# Fitting a nanobody to a DUF5666 domain

An aspartate sits among exposed isoleucines on a patch of strands and loops in the target, a DUF5666 domain-containing protein from candidate-phyla bacteria. Nothing here is measured experimentally: the structures and the effects on binding all come from computation.

Target sequence: MTNTDKWEKVEMAPTWDFEESSEMIGTFIITEDKVGPNESKMHTFDVEGSIFGVWGNTVLDDRLKQVQPGDKAKIVYVGLEKSEKSGREYKNFEVYRSKKIGKSDES

Starting nanobody: QVQLQESGGGLVQPGGSLRLSCAASGFTSSNYILGWFRQAPGKEREFVAASVVISGSTNYADSVKGRFTISTDNAKNTVYLQMNSLNSGDTAVYYCAAQRLRPGRLSDENGYDYWGQGTQVTVSS

Here is the predicted structure of the unmutated complex.
Amino acid sequence: MTNTDKWEKVEMAPTWDFEESSEMIGTFIITEDKVGPNESKMHTFDVEGSIFGVWGNTVLDDRLKQVQPGDKAKIVYVGLEKSEKSGREYKNFEVYRSKKIGKSDES
Amino acid sequence: QVQLQESGGGLVQPGGSLRLSCAASGFTSSNYILGWFRQAPGKEREFVAASVVISGSTNYADSVKGRFTISTDNAKNTVYLQMNSLNSGDTAVYYCAAQRLRPGRLSDENGYDYWGQGTQVTVSS
């Protein structure tokens, strides 16, 4: 029997929905491995004061290897593509890193 | 035990500056977010600034952008809030807060698990 409970709103743990918005711009924080049959990685970004997770795949994980914590990056979901070797579909991404050339945006 | 202790509050004239410090202890990794909140008399506590420790990224409330700067000294486990161009609307008790890195809004005070006791800042002519 509960007498008086205190309730806390459960915040959703957002991941970026590339189907809704194909482009994410954020500051990279960290990559975490996941335990499980698929062992997918989770890449965490700060998007204008909100922390989002991005589920990895082989393509995205590889492209993010050159992005360091603190780098501003853009991830663009290009769409589903088919491997010519296996015939399997995969999600393809482009990843851009903001150039750090000092005082100018004209890089 | 994570513990947070603020210092540096006081009385300052409008247009003046203060630097707040928050000494943090008990963290076992750099997977934390450190933030500053403030509460004026009769008002709800509001977000001021936050820093994501591992990446160094920072976020500010609109009311303090351009005037306040959050920074960290990782060697001393200390976070600072440099407050410039102070006005009477900045009078409040300022709290240091911390949370483990997790998805969500940095400005949501309910996400912060650890809080300091607060330090009073008074802006008065």

Numbering runs sequentially along each chain, without an antibody scheme. The nanobody initially meets the target through two loops, CDR2 and CDR3. Each step mutates the best design so far and is compared with it.

## Step 1

Problem: The binder changes V to M at position 52, I to M at position 54 and L to S at position 106. What happens?

Solution: The modelled interaction gets much weaker, with no reliable pose. Originally V52 and I54 in CDR2 rest on target I29 and I30, and L106 in CDR3 on target G49 and I51. Serine offers little hydrophobic surface, but no single mutation can be blamed.

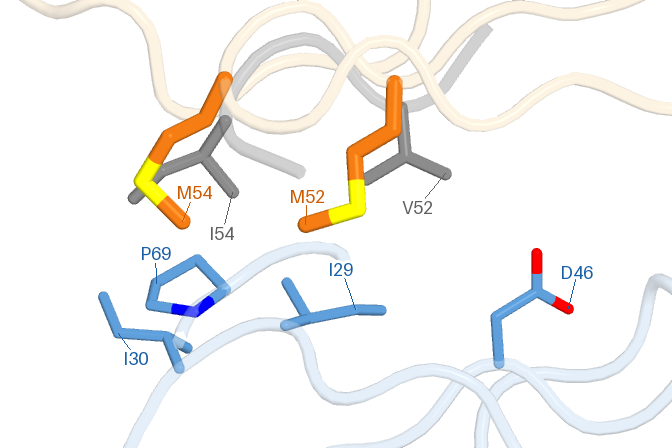
Binder I54M and V52M overlaid on the earlier pose near target I29 and I30, with old side chains gray, new ones orange and target residues blue. Only one of the repeated predictions is pictured each time, with dashes for its possible hydrogen bonds; the text counts only contacts that most of the models share.

## Step 2

Problem: What follows from R to G at position 102, P to S at position 103 and L to P at position 106, all in CDR3?

Solution: The trio is predicted to impair binding severely, leaving placement uncertain. Binder R102 only grazes target I51, but P103 lies against target A13 and P14, and L106 forms a backbone hydrogen bond with target G49. Moving glycine and proline around may reshape the loop.

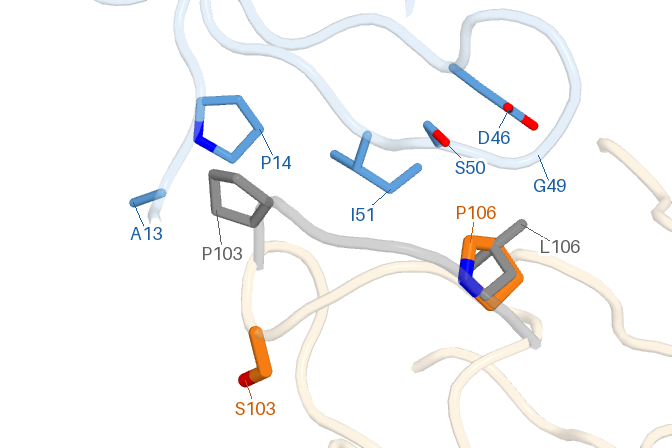
Binder P103S and L106P overlaid on the earlier pose near target A13, P14 and G49.

## Step 3

Problem: How does the binder fare with S to N at position 55, R to F at position 102 and R to Q at position 105?

Solution: The modelled interaction weakens sharply, and no dependable pose emerges. Binder S55 sits against target I29, while the arginines merely brush target G49, S50 and I51. These contacts do not identify the cause.

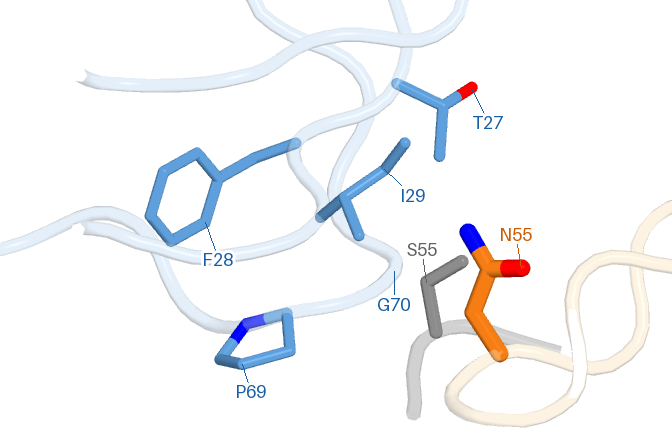
Binder S55N near target T27, I29 and P69.

## Step 4

Problem: What comes of S to G at position 55, P to Q at position 103 and G to P at position 104?

Solution: These mutations are predicted to impair binding greatly, and the pose becomes uncertain. Binder G104 normally hydrogen-bonds to target I51, backbone to backbone. Proline could distort that pairing, though the other mutations also alter contacts, at target I29, A13 and P14.

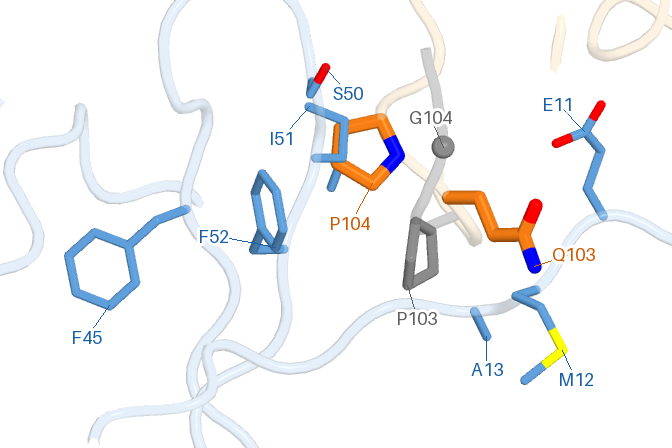
Binder P103Q and G104P overlaid on the earlier pose near target A13 and I51.

## Step 5

Problem: What does S to K at position 57, in CDR2, do?

Solution: The modelled interaction gets far weaker, with no trustworthy placement. Binder S57 hydrogen-bonds to target D46. Lysine complements that charge but may be too long to take over the bond.

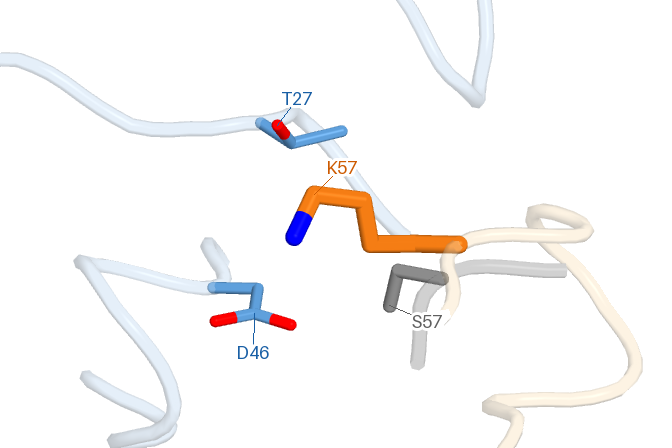
Binder S57K near target T27 and D46.

## Step 6

Problem: What is the effect of S to W at position 55?

Solution: Tryptophan is predicted to impair binding heavily, and the binder finds no convincing pose. Target I29, which the serine touches, is hydrophobic, but there is probably too little room beside it for a double ring.

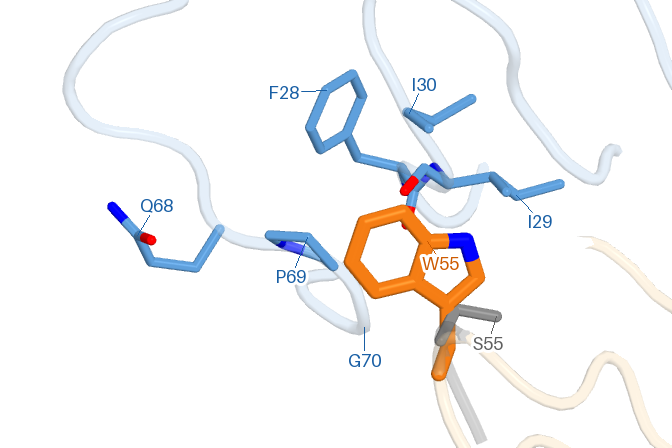
Binder S55W overlaid on the earlier pose near target I29 and P69.

## Step 7

Problem: And S to R at position 55?

Solution: Again the modelled interaction is much weaker and the pose unresolved. Arginine and tryptophan differ in chemistry but share bulk, which suggests a size limit beside target I29.

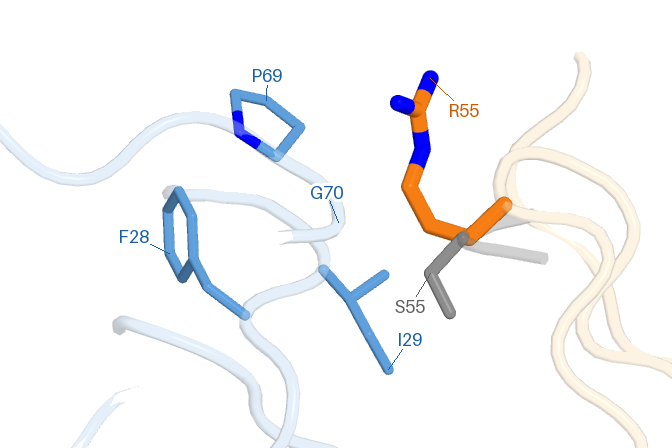
Binder S55R near target I29, P69 and G70.

## Step 8

Problem: How does G to V at position 104 affect the complex?

Solution: It is predicted to impair binding, and the pose is doubtful. Branched valine restricts the backbone, perhaps disfavoring the shape in which binder G104 pairs with target I51.

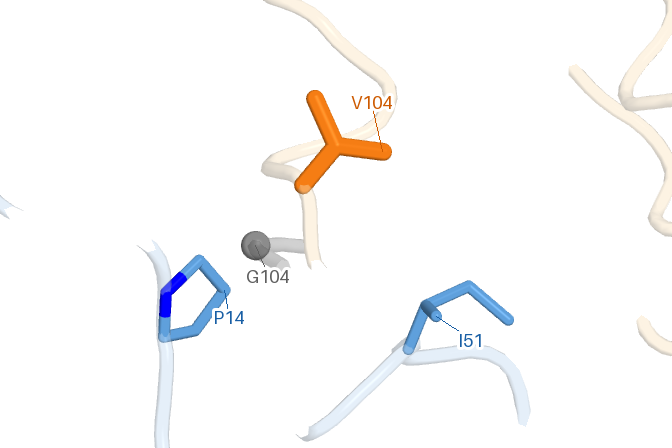
Binder G104V near target P14 and I51.

## Step 9

Problem: What happens with S to N at position 57?

Solution: The modelled interaction gets stronger, and N57 is carried forward. It keeps the hydrogen bond to target D46 and adds contact with target T27, while binder S55 now meets target P69. The amide seems to extend serine's reach without lysine's excess length.

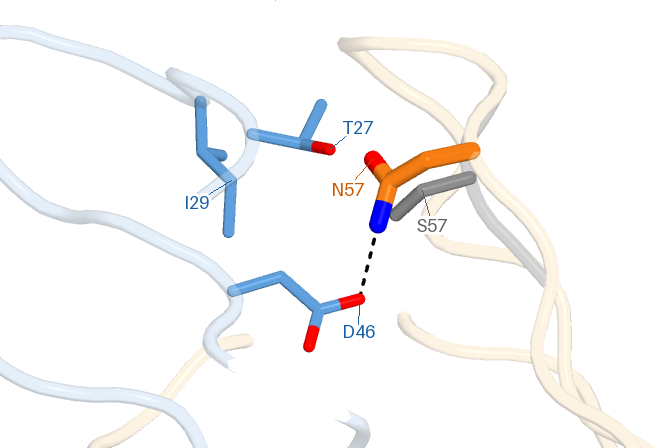
Binder N57 replacing serine near target T27, I29 and D46.

## Step 10

Problem: What does L to P at position 106 do alone?

Solution: Proline is predicted to impair binding drastically, leaving no credible pose. It lacks a backbone NH and constrains the chain, so it may break the pairing with target G49. It also has less reach than leucine toward target I51.

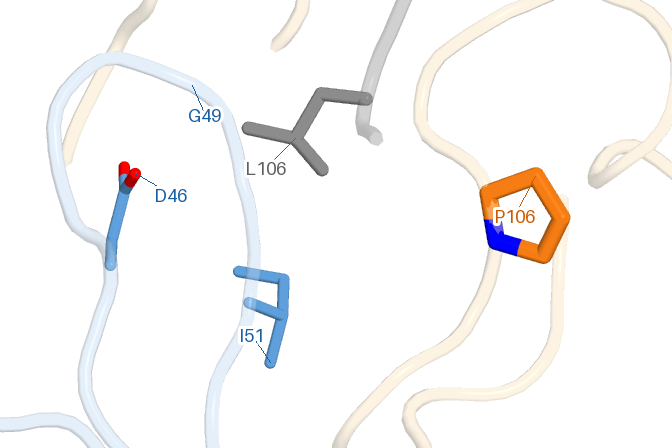
Binder L106P overlaid on the earlier pose near target G49 and I51.

## Step 11

Problem: What about L to R at position 106?

Solution: The modelled interaction becomes far weaker, with placement again uncertain. Although target D46 is nearby, a charged side chain probably replaces leucine poorly against target G49 and I51.

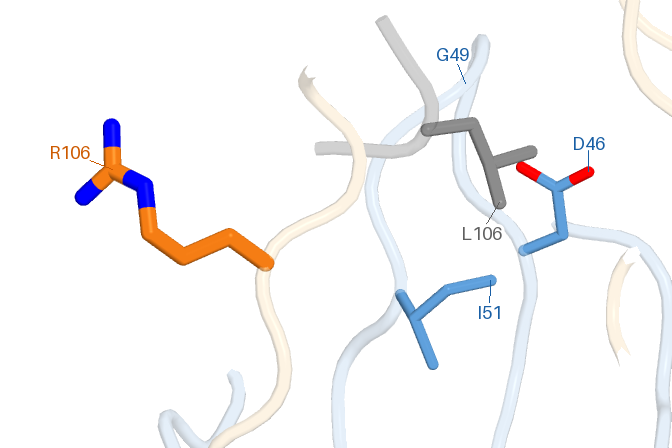
Binder L106R overlaid on the earlier pose near target D46, G49 and I51.

## Step 12

Problem: What results from I to V at position 54, G to H at position 104 and S to Y at position 107?

Solution: The combination is predicted to impair binding severely. Binder V54 only skims target I30, where isoleucine sat firmly. H104 keeps the backbone bond to target I51, so that bond does not require glycine. Y107 gains contact with target G49, while binder N59 stops resting on it. Looser packing may contribute, but the mutations cannot be separated.

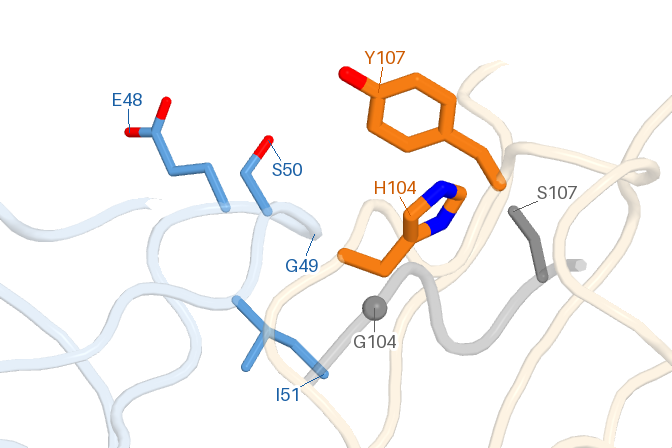
Binder G104H and S107Y near target G49, S50 and I51.

## Step 13

Problem: How does CDR3 respond to L to W at position 101, L to Y at position 106 and S to L at position 107?

Solution: The modelled interaction gets much weaker, and no clear pose remains. Binder L101 lies on target I29 and L106 on target G49 and I51, while S107 has no steady contact. Enlarging all three may crowd the interface, which says little about each individually.

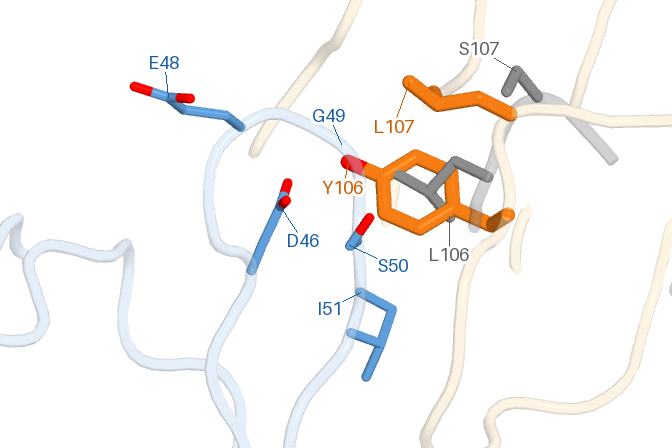
Binder L106Y and S107L overlaid on the earlier pose near target D46, G49 and I51.

## Step 14

Problem: What does I to M at position 54 do alone?

Solution: Predicted binding is about unchanged, and isoleucine stays. Methionine shifts the contact from target I30 to I29, and binder P103 loses touch with target A13. One hydrophobic contact apparently substitutes for another.

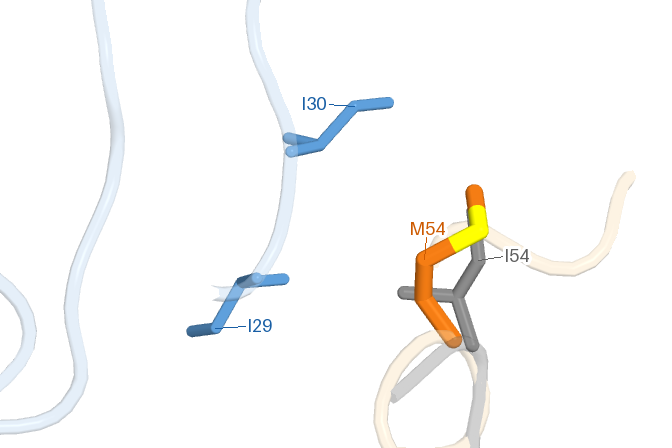
Binder I54M near target I29 and I30.

## Step 15

Problem: What follows from P to R at position 103?

Solution: Arginine is predicted to improve binding and joins the best design so far. It retains proline's contacts with target A13 and P14, reaches target I51 and F52, and hydrogen-bonds to the P14 backbone. Its length likely lets it cover surface that proline leaves open.

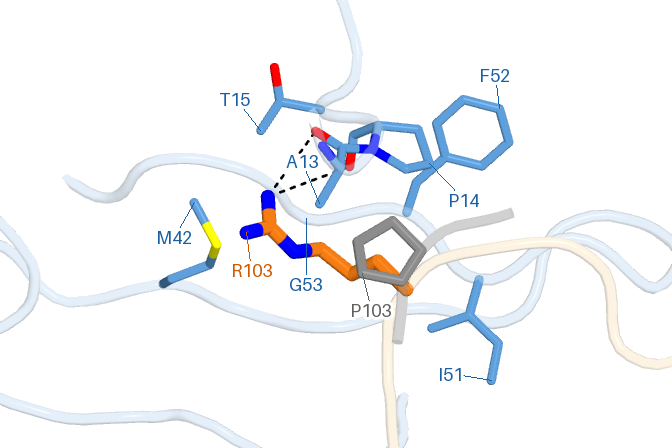
Binder P103R near target A13, P14, I51 and F52.

## Step 16

Problem: How does the binder fare with I to Q at position 33, I to M at position 54 and L to M at position 101?

Solution: The modelled interaction weakens greatly, with no reliable placement. Binder I33, in CDR1, grazes target I51, while I54 and L101 cover target I30 and I29. Since M54 alone is tolerated, suspicion falls on the other mutations or the combination.

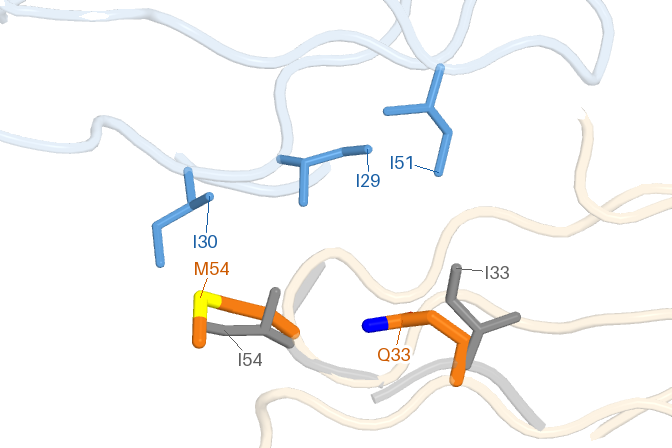
Binder I54M and I33Q overlaid on the earlier pose near target I29, I30 and I51.

## Step 17

Problem: What is the effect of N to T at position 57?

Solution: Threonine is predicted to impair binding, so asparagine stays. Contact with target T27 persists, but the hydrogen bond to target D46 disappears. Serine makes that bond, so threonine's branching may misdirect its hydroxyl.

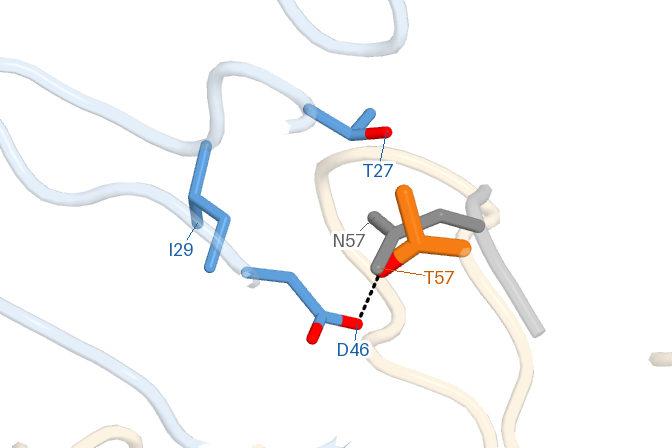
Binder N57T near target T27 and D46.

## Step 18

Problem: What happens with R to F at position 103?

Solution: The modelled interaction holds roughly steady, and arginine remains. Phenylalanine gives up the hydrogen bond to target P14 but keeps the packing and extends it to target M42, T44 and G53. Wider coverage seems to offset the lost bond, so positive charge looks optional.

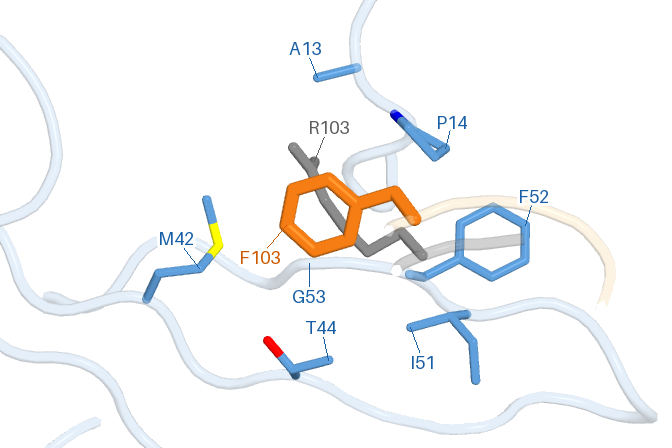
Binder R103F near target P14, M42, T44 and F52.

## Step 19

Problem: What comes of V to I at position 52, S to A at position 55 and L to Y at position 106?

Solution: Together they are predicted to improve binding, and all are kept. Binder I52 reaches beyond target I29 to D46 and I51. A55 stays on target I29 but leaves P69. Y106 preserves leucine's packing and backbone bond, and also rests on and hydrogen-bonds to target D46. Credit cannot be divided, and tyrosine's presence in step 13 shows that its companions matter.

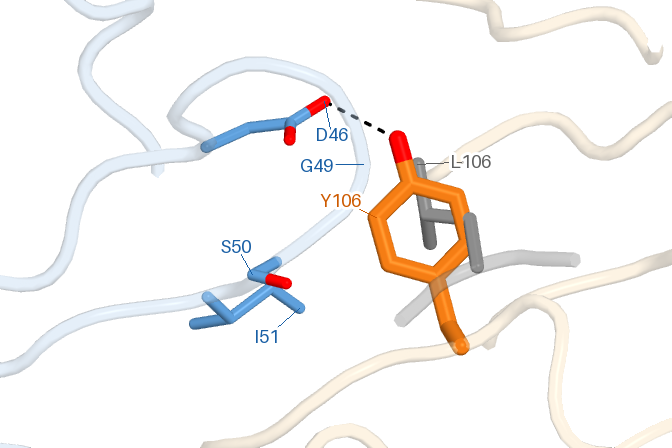
Binder L106Y near target D46, G49 and I51.

## What the target wants

The best design overall comes from step 19, with I52, A55, N57, R103 and Y106. Its pose is computed with confidence, and its predicted binding is far stronger than at the start.

Final nanobody: QVQLQESGGGLVQPGGSLRLSCAASGFTSSNYILGWFRQAPGKEREFVAASIVIAGNTNYADSVKGRFTISTDNAKNTVYLQMNSLNSGDTAVYYCAAQRLRRGRYSDENGYDYWGQGTQVTVSS

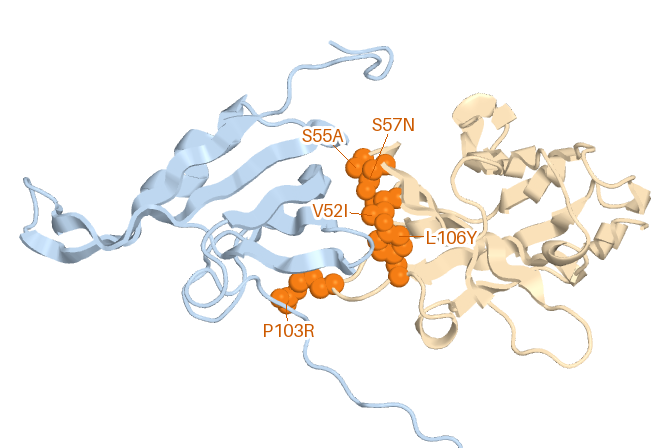
The final complex, with the target pale blue, the binder pale orange and side chains that differ from the start as orange spheres.

The predictions favor hydrophobic cover for target I29 and I30, supplied by binder I52, I54 and L101, with a small residue at position 55. Target D46 is served by neutral hydrogen-bond donors: binder N57 and, alongside I52 and A55, Y106. In CDR3, G104 and Y106 pair with the backbone of target I51 and G49. Position 103 suits a large side chain, arginine or phenylalanine, spanning target A13, P14, I51 and F52. In the final model, that arginine also reaches target M42 and T44 and hydrogen-bonds to target P14 and T15.

The predictions argue against bulk at binder position 55, lysine or threonine at 57, valine at 104, and proline or arginine at 106. Binder D108 ends up near the like-charged target E8, a possible repulsion that no step tests.